The target is an ArsR family regulatory protein from Methanolobus halotolerans.

Target sequence: MLQLKPGGETLKNKSLMEVLFESEVRTESLILLKEKSKDMRTLSTQLGVQEQTLSPHLKLLQDYHLIGNHSDTYELTTIGMLLVEKFASLIDILDKAESRETMQVIQVTAKCLLQE

Starting antibody Fv, numbered sequentially along each chain: VH: QVQLQESGPGLVKPSETLSLTCTVSGGSIKRPRRKWGWIRQPPGKGLEWIGSIAYGGVTDYNPSLKSRVTISVDTSKNQFSLKMNSMTAADTAVYYCARASYGLLDSDSDSLSWAFDYWGQGTLVTVSS VL: QSALTQPPSVSGAPGQRVAISCTGSSAIIGDEDGFHWYQQLPRTAPKLLIYGNGKRPSGVPDRFSGSQSGTSASLVITGLQPEDEADYFCQSWDDSDYRAVFGTGTKVTVL

Predicted structure:
């Protein structure tokens, strides 16, 4: 999980792969933002999760510069868009196949693809 | 493929509680962009949405039924359930479970919309004295 | 509170075109999610026929088409066939409360 610095400040110690794929909420948020920018309420509704559950995930995506926030509207950054474009078709295929281990398969496959 | 199957008693006495379970196979119930719903249809009549439960446990209910309806999920059994208190003859209907999914119907991002894409076969529940 | 009104029945001869209207009773019918249509053959569960802004799931013939404008939607069946005799329901989501609203239903009869 997160580690704290002396003085209580949160350390950034997750790998990019963990940020992208550890939580289905984060992965699916990125996919939804590929369509267009969206506010918190819209993302919450489309994901089917409460805003207080979603908020820390969006903050983590922001901290890793995958999304930006302008006037409470979230959008993919250039890097976020490039990453989602590499994974969106794989996630869609696995989702349609209803794989029980979708997140584990995505993590392994994406690790191989991103190391190109 | 995803399949849904309703199970529970077909006969309920007036004032008693209906309990139905929907078993989901061919896919995990614990996924974002999914809502798991209960819809009923009185004989010869139209469809009435009862309520739904989403990832993370968020429930929404038909306001006319909300006071006596509870929808819950059991992820370990890949099931979701309907509990409806104080049944009357007016509650006699075929009860369907169904999945609503956002953006599942093709790979084009412009096709994102909530539709009930998988339905159970339905189970008739008769309320009689 | 929200309601979707459909004609109780429509009919047509084989090969003809029929249209089924679906009209919202308030401005709270959401336009982001669109209107969905379900076909219910006798004694069977409903089946998704049209979703969103007139899209067809795989396996649905192209003689079925949907359109929407404002708080209204229309399902059109061209080249009507005997197996199209069924009940048809529109459905949308109420944006304010995230509740599914089904139409009153239309019986299509093939003459």

All structures and changes in binding described here are predictions, not measurements.

## Design 1

With heavy-chain G27A/P32V/A54I, the design ranks higher than the starting sequence and becomes the parent sequence. Pro32 lay against target Glu24 and Glu28; valine keeps both, reaches Val25 and Leu47, and makes a backbone hydrogen bond to Glu24, plausibly using the amide hydrogen that proline lacks. Ala27 sits more snugly against target Glu98, whereas Ile54 only grazes target Gly48 and Val49. No edit can be credited individually.

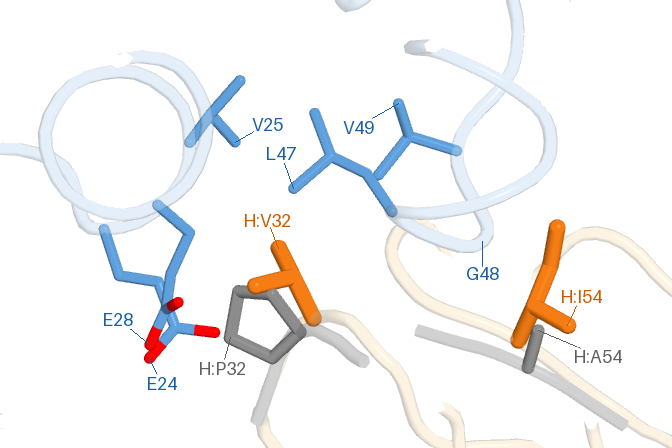
Heavy-chain P32V/A54I near target Glu24, Glu28, Leu47 and Gly48, with old side chains gray, new ones orange and target residues blue. In every panel, a dashed line is a polar contact in that particular model; the text follows the consensus of the predictions, so the two can differ.

## Design 2

Heavy-chain L104Y leaves the ranking essentially unchanged and is not kept. In CDR-H3, leucine touched target Ile31 and Leu32, while tyrosine touches only Leu32. The ring seems tolerated but finds no new partner.

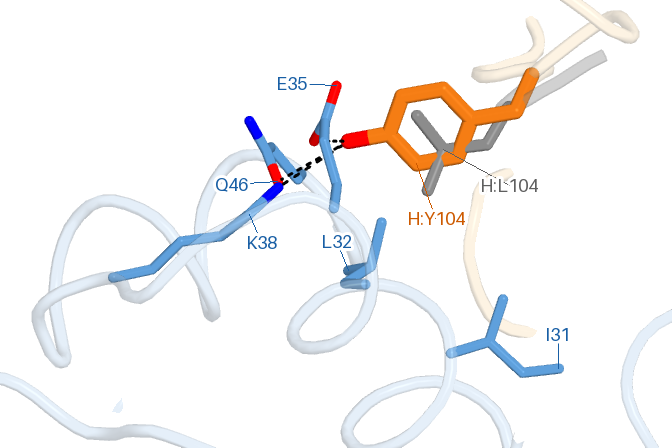
Heavy-chain L104Y beside target Ile31 and Leu32.

## Design 3

Heavy-chain A27Y/Y102H with light-chain E32Y ranks far lower than the parent sequence. No reliable pose emerges, so only the old contacts are known. Heavy-chain Ala27 rested on target Glu98 and Tyr102 hydrogen-bonded to target Gln46, while light-chain Glu32 was peripheral. Crowding at 27 or loss of that bond could contribute.

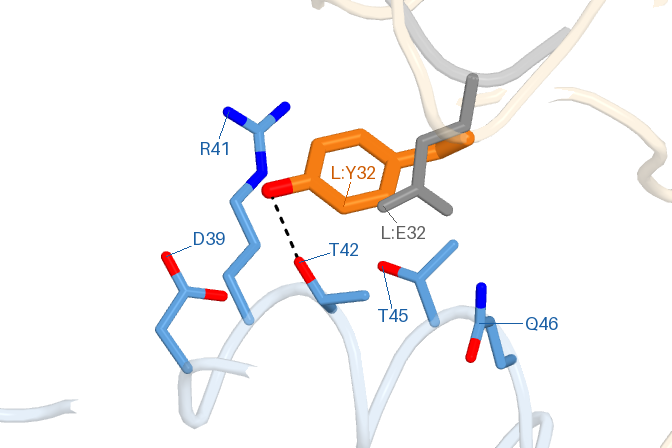
Light-chain E32Y near target Thr42 and Gln46.

## Design 4

Heavy-chain S28R/R31Y/L104Y is predicted to bind much more weakly, and the model cannot place it with confidence. Arg31 in CDR-H1 formed salt bridges with target Glu24, Glu28, Asp95 and Glu98, which tyrosine cannot replace. That loss is the likeliest cause, since L104Y alone was neutral and Ser28 hardly met the target.

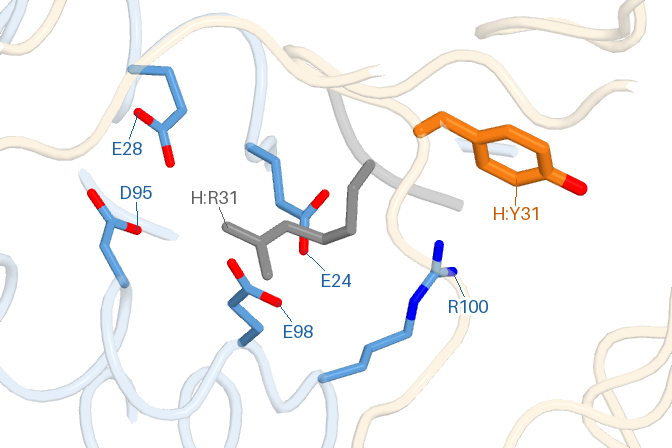
Heavy-chain R31Y among target Glu24, Glu28, Asp95 and Glu98.

## Design 5

The single edit heavy-chain A115P ranks far higher and is carried forward. Neither residue makes steady contact with the target, but the pose shifts. Heavy-chain Val2 now meets target Glu98, heavy-chain Arg34 hydrogen-bonds to the backbone of target Asp95, and light-chain Asp95 gains a backbone hydrogen bond to target Arg41. Proline restricts the backbone, so it may hold CDR-H3 in a shape that seats the whole antibody better.

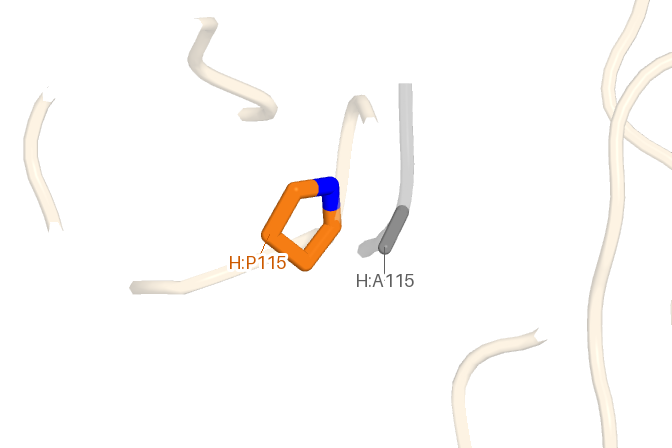
Heavy-chain A115P, with no target residue close enough to draw.

## Design 6

Heavy-chain V58Y/L104F/D106S ranks level with the parent sequence, which stays. Tyr58 lies on target Gln50 as valine did. Position 104 loses its contact with target Asp95, and 106 its backbone hydrogen bond to target Lys96. New contacts from heavy-chain Ser107 and Asp108, to target Lys38 and Glu35 respectively, may compensate.

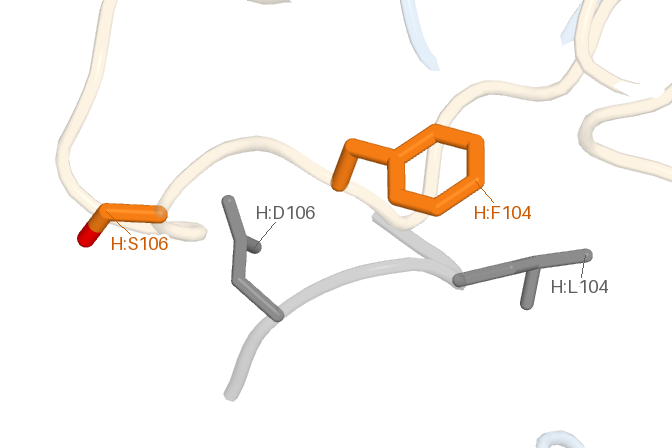
Heavy-chain L104F/D106S, with the old binder laid onto the new pose and no target residue close enough to draw.

## Design 7

Predicted binding is far weaker for heavy-chain S28A/R31D/Y102F, which has no dependable pose. Aspartate puts a negative charge where Arg31 paired with target Glu24, Asp95 and Glu98, so repulsion is likely. Phenylalanine also lacks the hydroxyl available to Tyr102 for bonding to target Gln46, and the two effects cannot be separated.

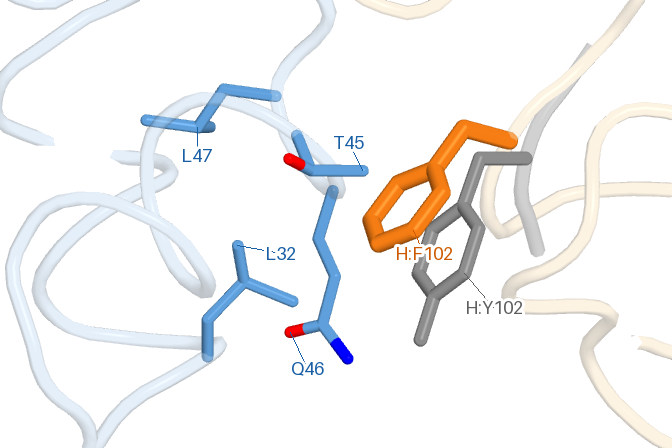
Heavy-chain Y102F, laid onto the parent's pose, near target Thr45, Gln46 and Leu47.

## Design 8

Heavy-chain K30R/Y118D with light-chain S96A ranks lower. Position 30 only brushes target Glu24 with either side chain. Heavy-chain Tyr118 hydrogen-bonded to the backbone of target Arg100, and light-chain Ser96 made a backbone hydrogen bond to target Arg41. Both bonds disappear, along with that from heavy-chain Arg34 to target Asp95, which together may explain the decline.

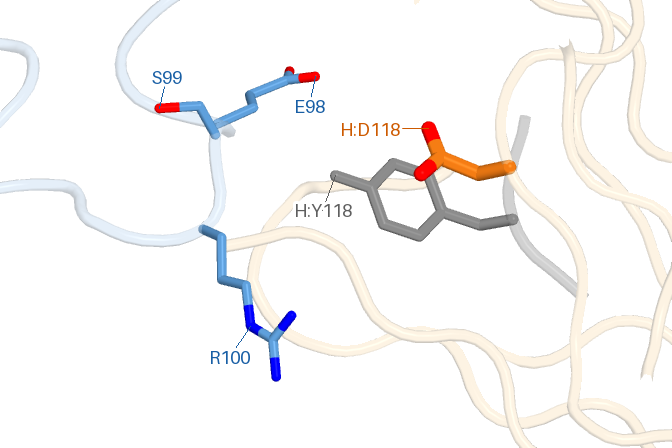
Heavy-chain Y118D near target Glu98, Ser99 and Arg100.

## Design 9

On its own, heavy-chain I54F ranks far lower. In the parent sequence, this CDR-H2 isoleucine fits against the target's Gly48 and Val49 loop; phenylalanine keeps only Gly48. The pose moves, and heavy-chain Val2, Val32 and Arg34 each lose a contact. The ring is probably too bulky for a spot that accepts alanine or isoleucine.

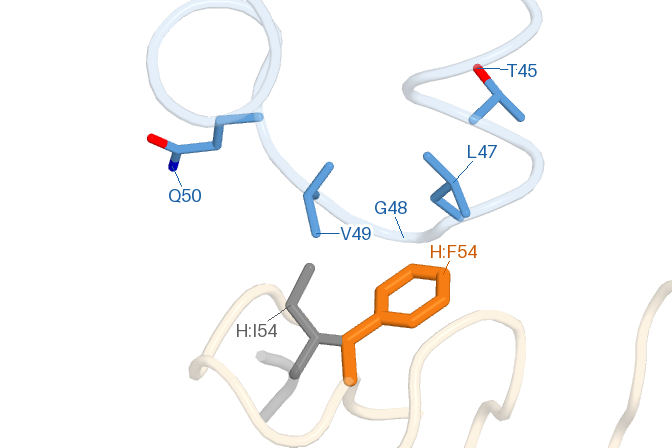
Heavy-chain I54F beside target Gly48 and Val49.

## Design 10

Heavy-chain A27G/V58Q/S111G is predicted to bind more tightly and becomes the parent sequence. Gln58 preserves valine's contact with target Gln50 and adds a hydrogen bond, a natural pairing of amides. Where Ser111 had no steady contact, Gly111 makes a backbone hydrogen bond to target Gln46, perhaps through added flexibility. Position 27 reverts to glycine and loosens its contact with target Glu98. The gain belongs to the set.

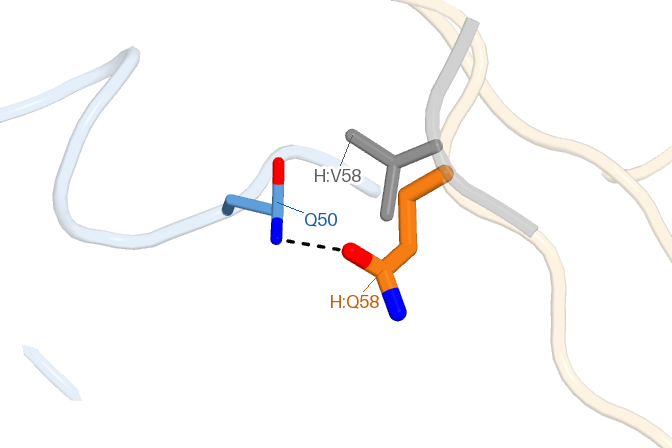
Heavy-chain V58Q beside target Gln50.

## Design 11

The ranking is far lower with heavy-chain S28D/R31F/Y102D, and no convincing pose is found. Ser28 lay against target Arg100, Arg31 paired with target Glu24 and Asp95, and Tyr102 bonded to target Gln46. Removing a positive charge and adding two negative ones probably suits this acidic surface poorly.

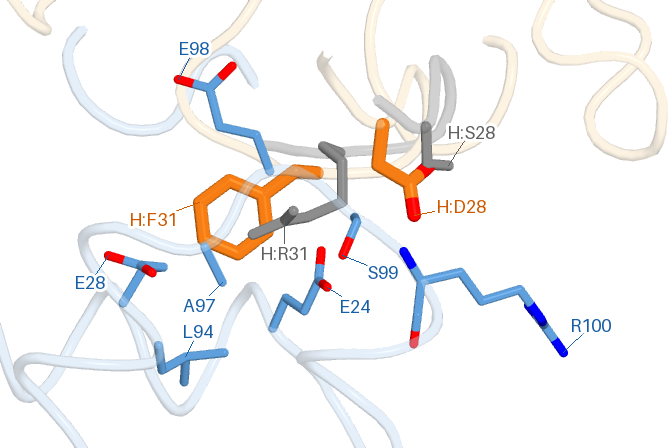
Heavy-chain S28D/R31F near target Glu24, Glu98 and Arg100.

## Design 12

Heavy-chain S28W/R31Y/R33S also ranks far lower, with its placement unresolved. Besides putting a large ring where Ser28 met target Arg100, it removes two arginines. Arg33 formed salt bridges with target Glu28 and Asp95 and lay along target Leu47. Neither serine there nor tyrosine at 31 can supply the charge this patch appears to need.

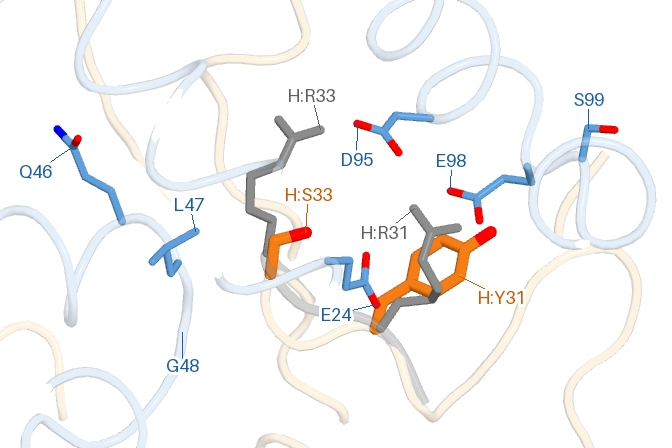
Heavy-chain R31Y/R33S, laid onto the parent's pose, near target Glu24, Leu47 and Asp95.

## Design 13

Heavy-chain R31H/V32N/D106Q is predicted to bind much more weakly, again without a trustworthy pose. Histidine is shorter than Arg31 and mostly neutral, so it is an unlikely substitute against target Glu24 and Asp95. Asparagine brings a polar group to where Val32 nestled against target Leu47 and Val49. Either could matter more than replacing Asp106, which scarcely reached target Lys96.

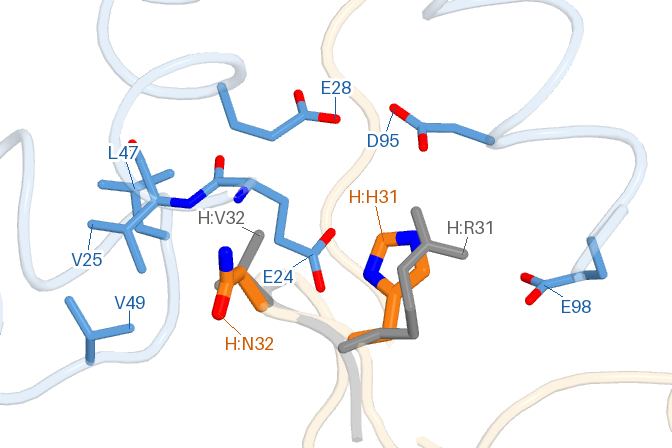
Heavy-chain R31H/V32N, laid onto the parent's pose, near target Glu24, Leu47, Val49 and Asp95.

## Design 14

With heavy-chain G26N/R33F/G111R, the design ranks far lower and cannot be docked reliably. Arg31 remains, but phenylalanine cannot make Arg33's salt bridges to target Glu28 and Asp95. A long arginine at 111 may also disturb the backbone bond to target Gln46. Gly26 was only marginally in contact with target Glu98.

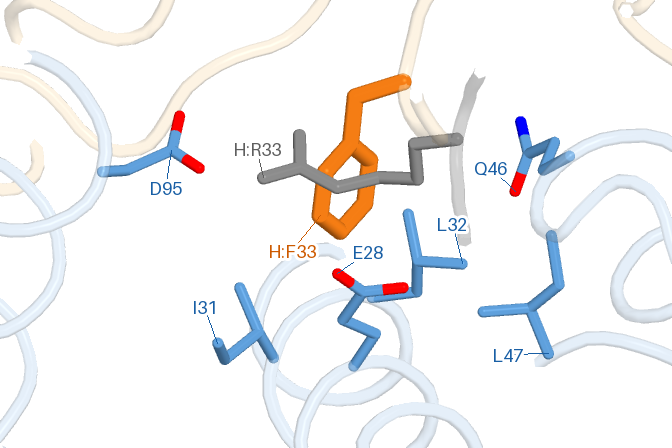
Heavy-chain R33F near target Glu28, Leu47 and Asp95.

## Design 15

Heavy-chain S109A ranks about the same and is not adopted. Alanine keeps serine's contact with target Glu35 but loses backbone hydrogen bonds to target Lys38 and Gln46. Heavy-chain Trp114 gains a bond to the backbone of target Thr45, possibly offsetting them.

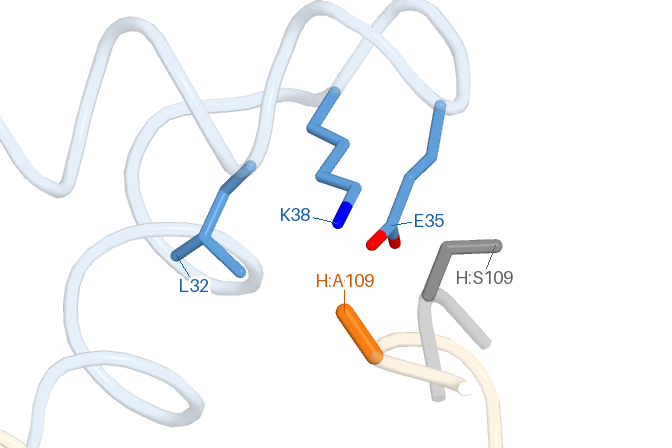
Heavy-chain S109A near target Glu35 and Lys38.

## Design 16

Heavy-chain G27S/Y55E/Y102H ranks far lower than the parent sequence. Ser27 gains a hydrogen bond to target Glu98. However, Tyr55 covered target Val25 and Val49, and glutamate abandons both, just skimming Gly48. His102 still touches target Gln46 but no longer hydrogen-bonds to it. The lost hydrophobic cover and the lost bond are both plausible causes.

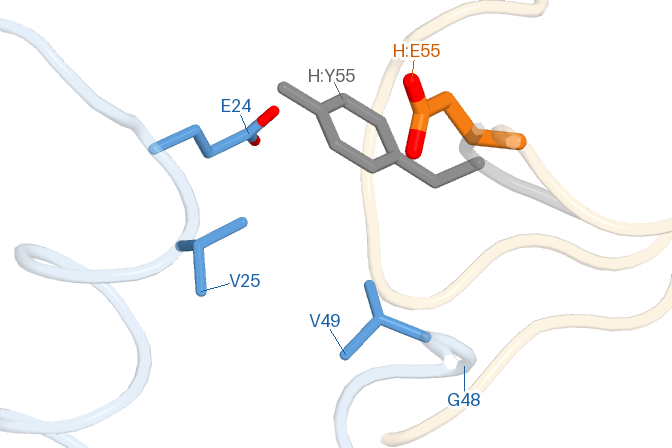
Heavy-chain Y55E near target Val25, Gly48 and Val49.

## The best design and what the target favors

Design 10 is the best overall and ranks far higher than the start, with a confidently modelled interface. It carries heavy-chain P32V/A54I/V58Q/S111G/A115P and an unchanged light chain.

Final sequence: VH: QVQLQESGPGLVKPSETLSLTCTVSGGSIKRVRRKWGWIRQPPGKGLEWIGSIIYGGQTDYNPSLKSRVTISVDTSKNQFSLKMNSMTAADTAVYYCARASYGLLDSDSDGLSWPFDYWGQGTLVTVSS VL: QSALTQPPSVSGAPGQRVAISCTGSSAIIGDEDGFHWYQQLPRTAPKLLIYGNGKRPSGVPDRFSGSQSGTSASLVITGLQPEDEADYFCQSWDDSDYRAVFGTGTKVTVL

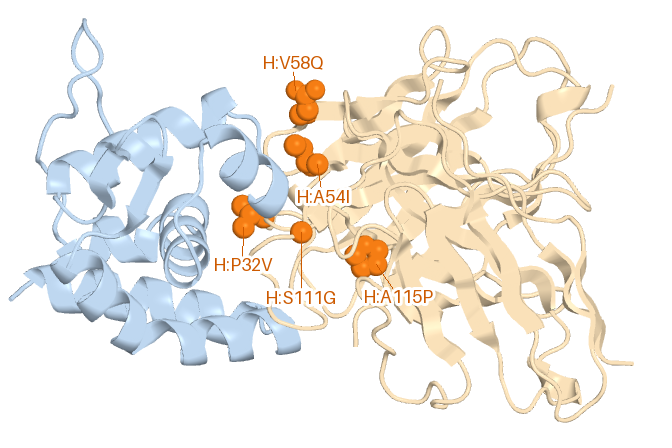
The final complex, with the target pale blue, the binder pale orange and side chains that differ from the start as orange spheres.

The predictions favor positive charge facing target Glu24, Glu28, Asp95 and Glu98, supplied by heavy-chain Arg31, Arg33, Arg34 and Arg99. Every design replacing Arg31 or Arg33 ranks far lower, although each carries other edits too.

Beside that patch, target Val25 and the Leu47 to Val49 stretch suit hydrophobic partners of the right size: heavy-chain Val32, Ile54, Tyr55 and Trp114. Target Gln46 and Gln50 favor hydrogen bonds, here from heavy-chain Tyr102, the Gly111 backbone and Gln58. Heavy-chain Pro115 gives the clearest single gain, apparently by shaping its loop, while positions 104 and 109 tolerate the changes tried.

The predictions argue against phenylalanine at heavy-chain 54 and, less directly, against neutral or acidic replacements for Arg31 and Arg33, glutamate at 55, and giving up Tyr102.